The target is a thioredoxin family protein from Alphaproteobacteria.

Target sequence: MQRRLFLATMAAVPFVIQFATTGAIAAERRTFDAVSFKTAQERGARILVDISATWCPTCMVQKLIIDSFAEQPANSDLVIFAVDFDSQKPVVRQFGAQSQSTLIAFRGKTETGRSVGDTNPGSIASLVQSTVTK

The starting design is a helical minibinder of 79 residues: SNIKEEILRFVENYSKKEPDAMRGLARAVRLLLEKGSKKKVREFREFLRAYRKRAPKERRRFIRELERLLERLEEELEE

In silico complex, binder last:
């Protein structure tokens, strides 16, 4: 009698779902994590470390200025690491920072500049630009 | 709605009466009003709440009123 023979010759149709990184238009801001920071440095990323406190008016001015630069397409490759001055004291010490409102720029593993208490858009822009290859 | 103008006027009047340390707050408000989204206004209100708890007594009324004005702005903004 007949057999129902299902020969599963399935042609594998490769369905490649290409996940677009939706953050390509703006710089990524993320909470500081040592592994992520080391990874960013190893790949030669443009990095801005933002050491701030939630109660700090100077820090809020800095964040608003930094956010305006982060939204520019030319800075979409900048990675911003947020360090909380109060809850991440070991990280603050690791960077050699002594106060909130400290901004530190890196090009890969190389520190390219830092500032304390700076709220001038021009000098913050210069700090962000220091992360770009000469 | 003229809520942005009301906020600017409120902050400008305050900055005339306060030391240089508070001029930074006025600058932050101007930046927020120029380019702020609903999310950024919400974040700034959270900052003001935390700052008010640590602020000198004479600043708390100003900060509380700024929080109320920004709440009205937040309600007007689209996501």
């Amino acid at each position: 009698m007949q057999r129902r023979l299902f020969l599963a010759t399935m042609a594998a149709v490769p369905f490649v779902i290409q996940f677009a990184t939706t953050g390509a238009i703006a710089a990524e801001r993320r909470t500081f994590d040592a592994v992520s920071f080391k990874t960013a440095q190893e790949r030669g990323a443009r990095i801005l470390v933002d050491i701030s406190a939630t109660w700090c008016p100077t820090c809020m001015v800095q964040k608003l200025i930094i956010d305006s630069f982060a939204e520019q397409p030319a800075n979409s490759d900048l990675v911003i690491f947020a360090v909380d001055f109060d809850s991440q004291k070991p990280v603050v010490r690791q960077f050699g920072a002594q106060s909130q409102s400290t901004l530190i720029a890196f090009r890969g593993k190389t520190e390219t500049g830092r500032s304390v208490g700076d709220t001038n858009p021009g000098s913050i822009a210069s700090l962000v630009q220091s992360t770009v290859t000469k | 709605s003229n809520i942005k103008e009301e906020i600017l006027r409120f902050v400008e009047n305050y900055s005339k009466k306060e030391p240089d340390a508070m001029r930074g707050l006025a600058r932050a408000v101007r930046l927020l009003l120029e380019k702020g989204s609903k999310k950024k206004v919400r974040e700034f209100r959270e900052f003001l709440r935390a700052y008010r708890k640590r602020a000198p007594k004479e600043r708390r009324r100003f900060i509380r009123e700024l929080e109320r004005l920004l709440e009205r702005l937040e309600e007007e903004l689209e996501e």

The site on the target combines a helical stretch from P57 to E71 with the loop residues T54, W55, C56 and T119. Its surface is partly nonpolar, at W55, P57, M60, V61 and L64, and partly charged, at K63, D67 and E71.

All structures and binding effects here are predicted by computation, not measured in a laboratory. Each round makes replacements in the best binder so far, called the reference, and is judged against it. The first reference is the starting design.

## Round 1

Q: What do A28V in binder helix 2 and Y51F in helix 3 do?

A: They cause a large predicted loss and are dropped. In the reference, A28 rests against target V61 and Y51 against target P57. The variant cannot be placed reliably on the target. Branched valine may crowd the interface, or the tyrosine hydroxyl may matter.

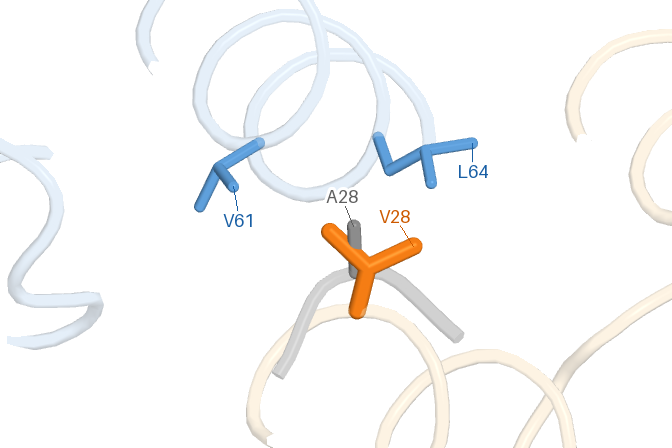
Binder replacement A28V beside target V61 and L64, with the old side chain gray, the new one orange and target residues blue. In every panel, a dashed line is a polar contact in that particular model; the text goes by what most predictions agree on, which may be fewer bonds.

## Round 2

Q: How does the binder fare with L32K and K40G?

A: It is a poorer predicted binder, so the reference stays. L32 originally grazes target L64, while K40 forms a salt bridge with target E71. The new contacts are uncertain, but lysine brings charge toward a nonpolar patch and glycine cannot make the bridge.

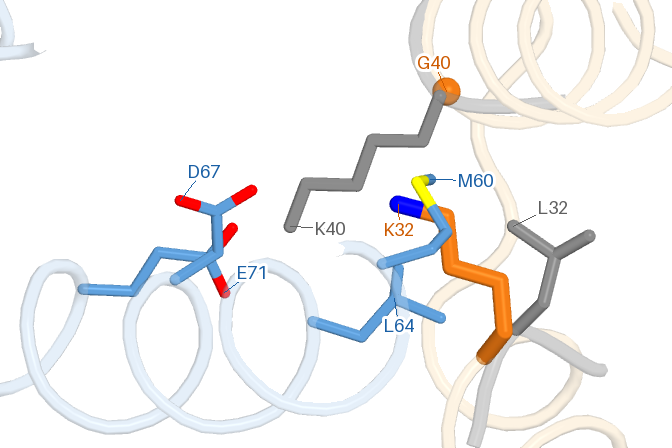
L32K and K40G, overlaid on the reference pose, near target M60, L64, D67 and E71.

## Round 3

Q: What follows from combining R27Y, K40R, F47R and R54K?

A: A large predicted loss follows, and none is kept. K40R and R54K preserve charge, and R27 has only glancing contacts to lose. F47, however, lies against target W55, C56, P57 and M60, a nonpolar cluster ill suited to arginine. That makes F47R a plausible cause, though no dependable binding geometry emerges to check it.

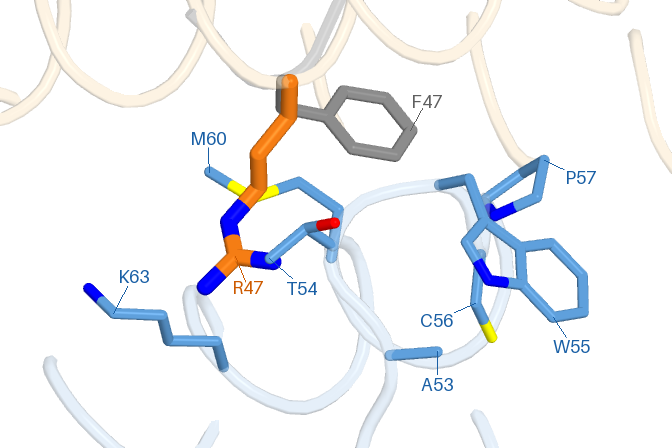
F47R, overlaid on the reference pose, with target residues including W55, C56, P57 and M60.

## Round 4

Q: What is the effect of E43D and A50M, both in helix 3?

A: The pair gives a predicted loss and is set aside. E43 forms a salt bridge with target K63, and A50 skims target T54 and W55. The variant's placement is unclear. Aspartate may be too short for the bridge, or methionine too bulky beside the loop.

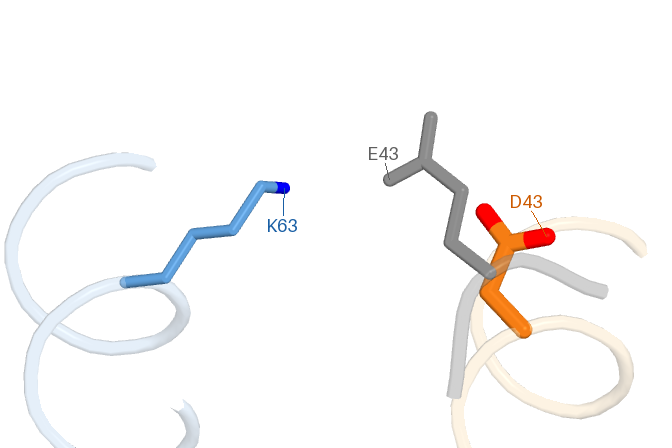
E43D beside target K63.

## Round 5

Q: What happens with R45I in helix 3 and L70M in helix 4?

A: The result is a better predicted binder, which becomes the reference. Neither position touches the target consistently, before or after. Elsewhere, binder L31 loses its packing with target L64 and I65, as does binder F44 with L64. The contacts do not explain the gain.

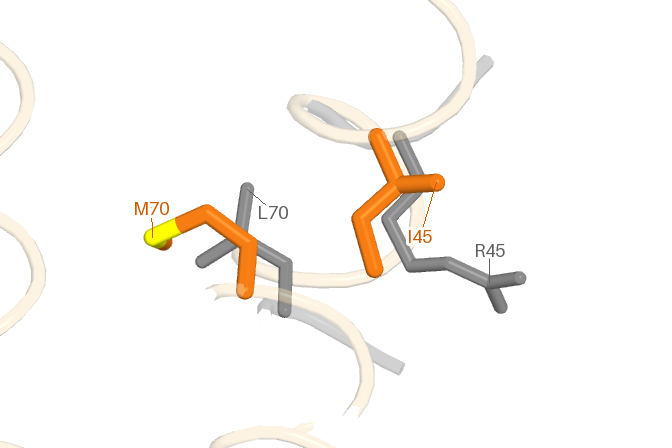
R45I and L70M, with no target residue close enough to be drawn.

## Round 6

Q: How do F47V and R54I change the prediction?

A: They make a much poorer predicted binder and are discarded. Both F47 and R54 lean on target W55 in the reference. The variant has no trustworthy pose, but its shorter, branched side chains probably cover that tryptophan less well.

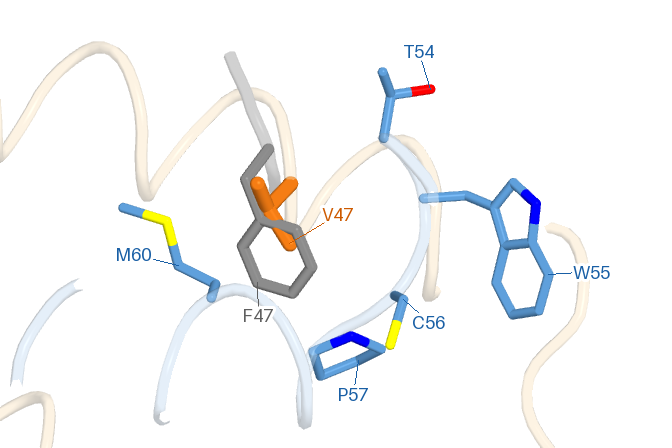
F47V facing target T54, W55, C56, P57 and M60.

## Round 7

Q: Where do E43F and R54V leave the design?

A: It suffers a large predicted loss, and the reference holds. Phenylalanine cannot reproduce the salt bridge to target K63, and valine lacks arginine's reach toward target W55. With the new arrangement unresolved, either could be responsible.

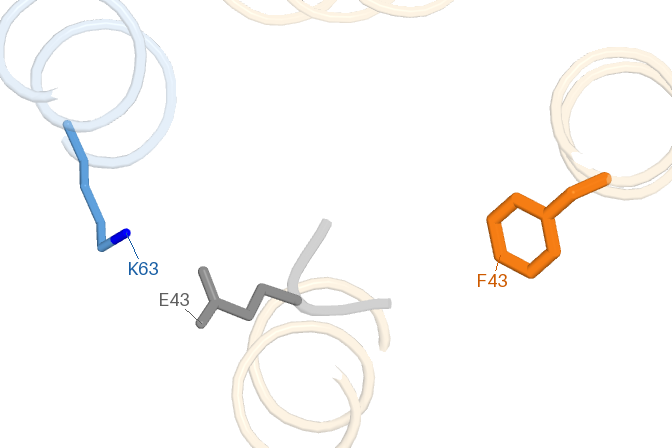
E43F, overlaid on the reference pose, near target K63.

## Round 8

Q: What comes of replacing two helix 3 phenylalanines through F44M and F47V?

A: The predicted loss is large, and neither is retained. M44 still meets target M60, as F44 does. V47 keeps target P57 and M60 but gives up W55 and C56, suggesting that valine is too small to span the cluster. Binder L31 also regains target I65, while binder R27 loses a hydrogen bond to the backbone of target T119, so the effect may extend beyond position 47.

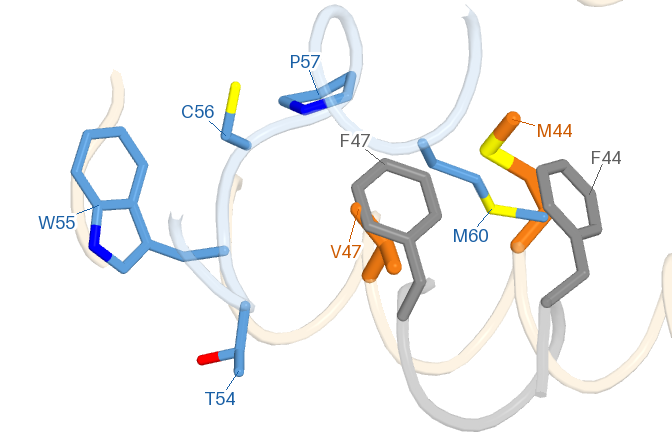
F47V and F44M with target T54, W55, C56, P57 and M60.

## Round 9

Q: How does a variant carrying E43R and A50L compare?

A: It is a poorer predicted binder and is not adopted. Reversing the charge moves position 43's salt bridge from target K63 to target D67. L50 makes no lasting contact, whereas alanine brushes target T54 and W55. Added packing, of binder R27 with target T119 and binder L31 with target I65, apparently does not compensate.

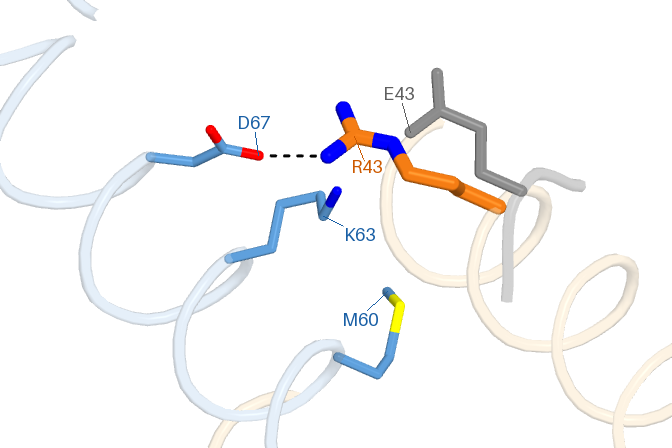
E43R near target M60, K63 and D67.

## Round 10

Q: What do A28G, E43F, Y51K and R54T do together?

A: They bring a large predicted loss, leaving the reference unchanged. They remove the side chains that meet target K63, P57 and W55, along with alanine's light touch on target V61 and L64. Glycine may also loosen helix 2. No reliable complex is modelled, and the blame cannot be divided.

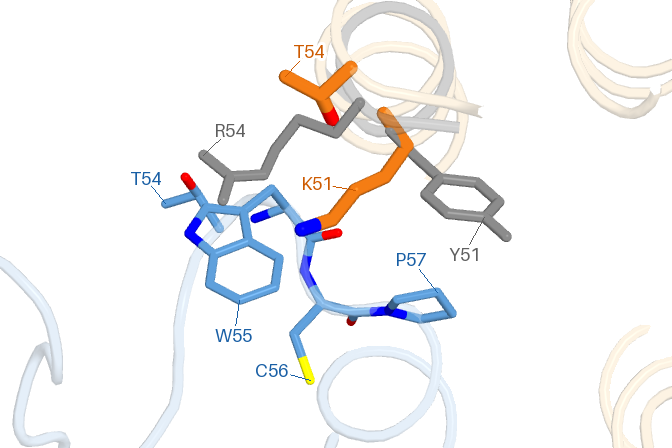
Y51K and R54T, overlaid on the reference pose, beside target T54, W55, C56 and P57.

## Round 11

Q: What is predicted for A28I with K40S?

A: This is a much poorer predicted binder, so both are dropped. Its position on the target is uncertain. Isoleucine may not fit where alanine sits near target V61 and L64, and short, neutral serine cannot replace lysine's salt bridge to target E71.

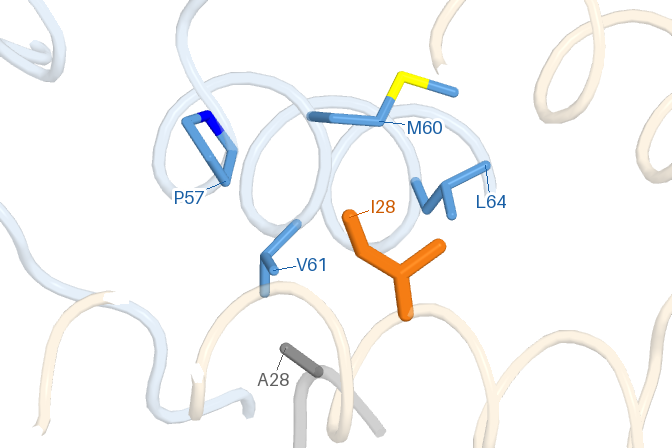
A28I among target P57, M60, V61 and L64.

## Round 12

Q: How does the design respond to F47Y and R54A?

A: It shows a large predicted loss, and the reference stands. Tyrosine keeps the ring but adds a hydroxyl by the target's nonpolar cluster, while alanine removes most of the side chain lying against target W55. The new contacts are unknown, and this pair cannot show whether tyrosine alone is tolerated.

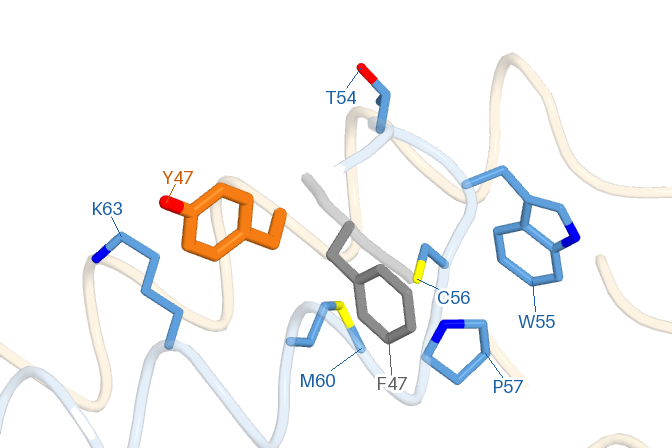
F47Y with target residues including W55, P57, M60 and K63.

## Round 13

Q: What results from A28R and E43Y?

A: A much poorer predicted binder results and is set aside. Arginine puts a long, charged side chain where alanine approaches target V61 and L64, and tyrosine removes the charge that pairs with target K63. Both are plausible costs, although the variant's pose is unsettled.

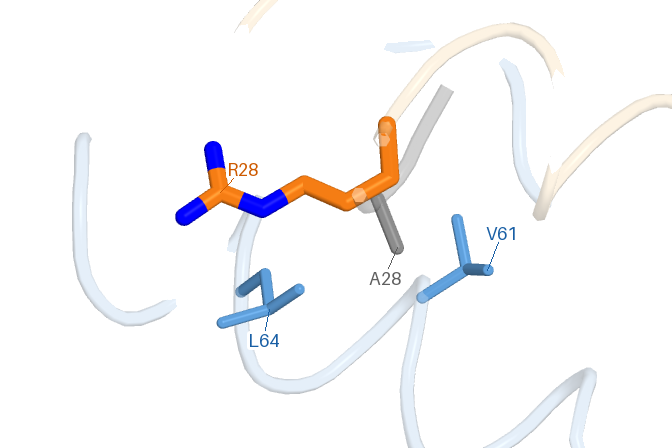
A28R beside target V61 and L64.

## Round 14

Q: How do L25P, L32D, K40G and A50M fare as a set?

A: The set produces a large predicted loss and is discarded. Proline may disrupt helix 2 near target V61, aspartate replaces a leucine nestled against target L64, and glycine forfeits the bridge to target E71. Methionine again adds bulk near target W55. No dependable pose helps to separate these possibilities.

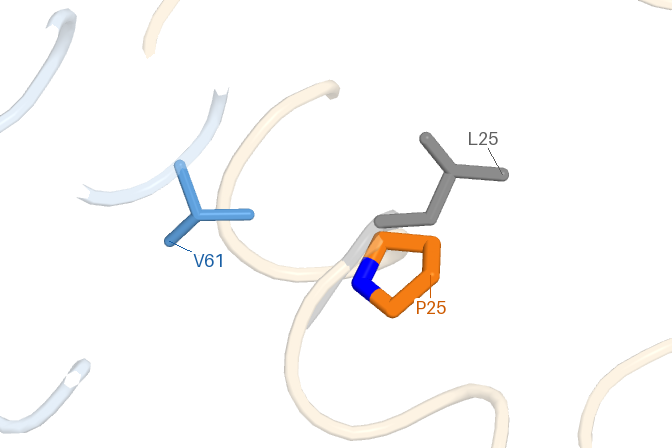
L25P, overlaid on the reference pose, near target V61.

## Round 15

Q: What follows from E5R, G24D, K39R and E65R?

A: A large predicted gain follows, and all four enter the reference. G24 only skims target V61, whereas D24 fits against target P57, T58 and V61 and hydrogen bonds to T58. Binder R27 gains packing with target V61 and T119 and a hydrogen bond to T119, while leaving target P121.

Binder positions 5, 39 and 65 have no persistent target contact in either design. D24 is therefore the likeliest contributor, as a short hydrogen bond acceptor suits a neighboring threonine, but it is not tested alone.

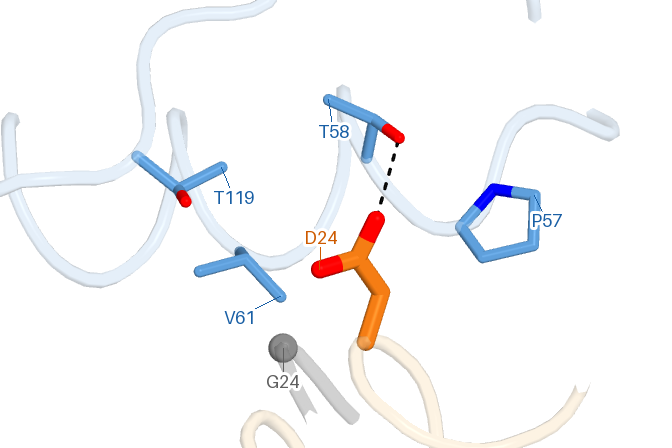
G24D with target P57, T58, V61 and T119.

## Round 16

Q: What is the effect of A28W and E43Q?

A: They yield a much poorer predicted binder, and neither is kept. A28 lies close to target M60, V61 and L64, probably leaving little room for tryptophan. Glutamine would ease E43's repulsion from nearby target D67, but it also sacrifices the salt bridge to target K63. The variant's own contacts cannot be assigned with confidence.

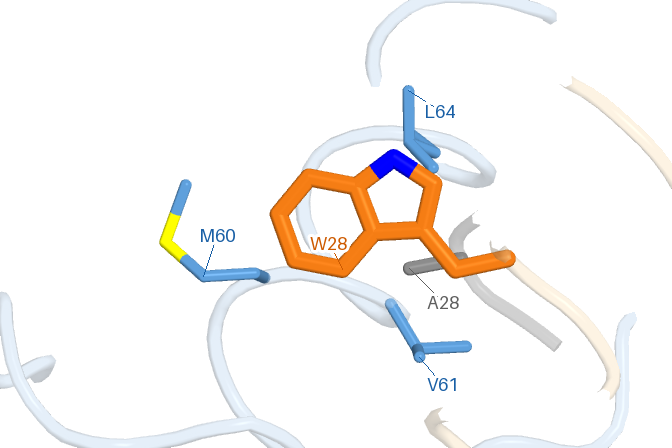
A28W facing target M60, V61 and L64.

## Round 17

Q: What happens when helix 2 takes L25M and R27I?

A: There is a predicted gain, and both are carried forward. M25, like leucine, only brushes target P57. I27 keeps the contact with target V61 but loses arginine's packing and hydrogen bonds with target T119. Binder K40 gains contact with target L64, and binder Y51 loses it with target W55. Isoleucine may suit the nonpolar valine better, though the contacts do not clearly account for the gain.

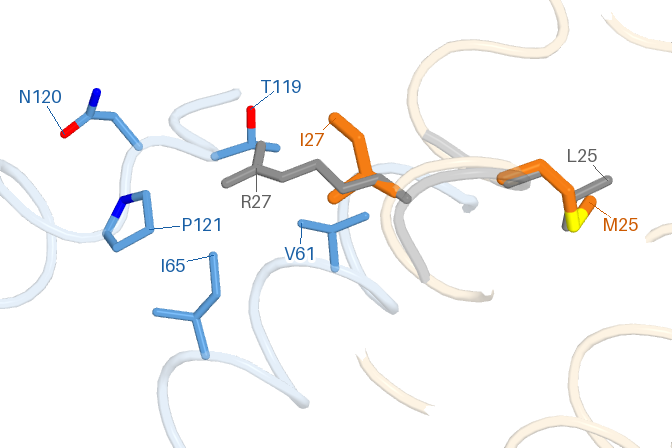
R27I and L25M with target V61, I65, T119, N120 and P121.

## Round 18

Q: How does the binder fare with D24S and A28S?

A: It shows a predicted loss, so the reference stays. S24 still meets target P57 but loses both the packing and the hydrogen bond with target T58. S28 touches the target only lightly, much as alanine does. This supports a role for the T58 interaction, although a hydroxyl at position 28 may carry its own cost.

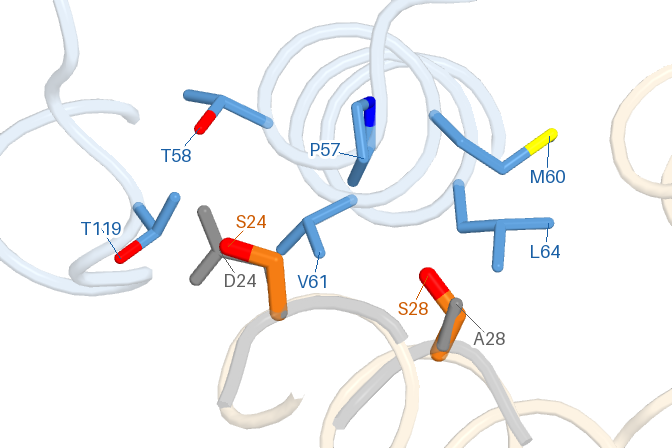
D24S and A28S with target residues including P57, T58, V61 and L64.

## The resulting design

The best design is the one from round 17, a much better predicted binder than the start, with a confidently modelled interface. It carries E5R, G24D, L25M, R27I, K39R, R45I, E65R and L70M.

Its sequence: SNIKREILRFVENYSKKEPDAMRDMAIAVRLLLEKGSKRKVREFIEFLRAYRKRAPKERRRFIRRLERLMERLEEELEE

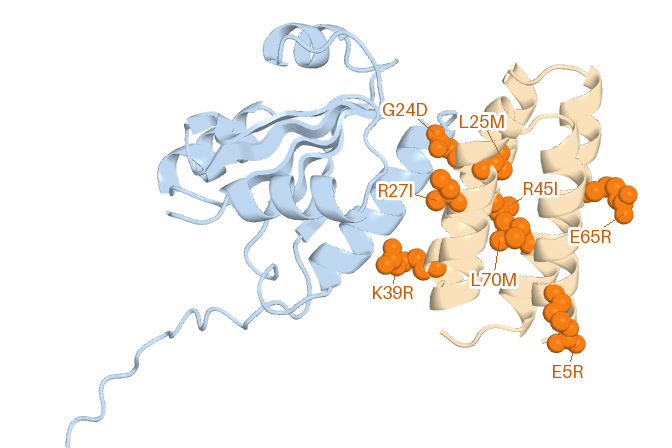
The whole final complex, with the target pale blue, the binder pale orange and side chains that differ from the start as orange spheres.

## What this target wants

Every round changes several residues, so preferences at single positions are inferences. On binder helix 3, the predictions favor a broad nonpolar ring, F47, across target W55, C56, P57 and M60. Around it, aromatic F44 and Y51 meet target M60 and P57 respectively, small A50 fits by target T54 and W55, and long R54 lies against W55. Glutamate is favored at 43 to pair with target K63, and lysine at 40, where it ends up against target L64 and D67.

On binder helix 2, they favor aspartate at 24 to hydrogen bond with target T58, alanine at 28, and nonpolar side chains at 27, 31 and 32 to cover target V61 and L64.

The predictions argue against shrinking or charging binder position 47, shortening 54, enlarging 50, replacing E43 or K40, charging 32 and putting proline in helix 2. They also disfavor every alternative tried at 28, whether larger, smaller or more polar than alanine.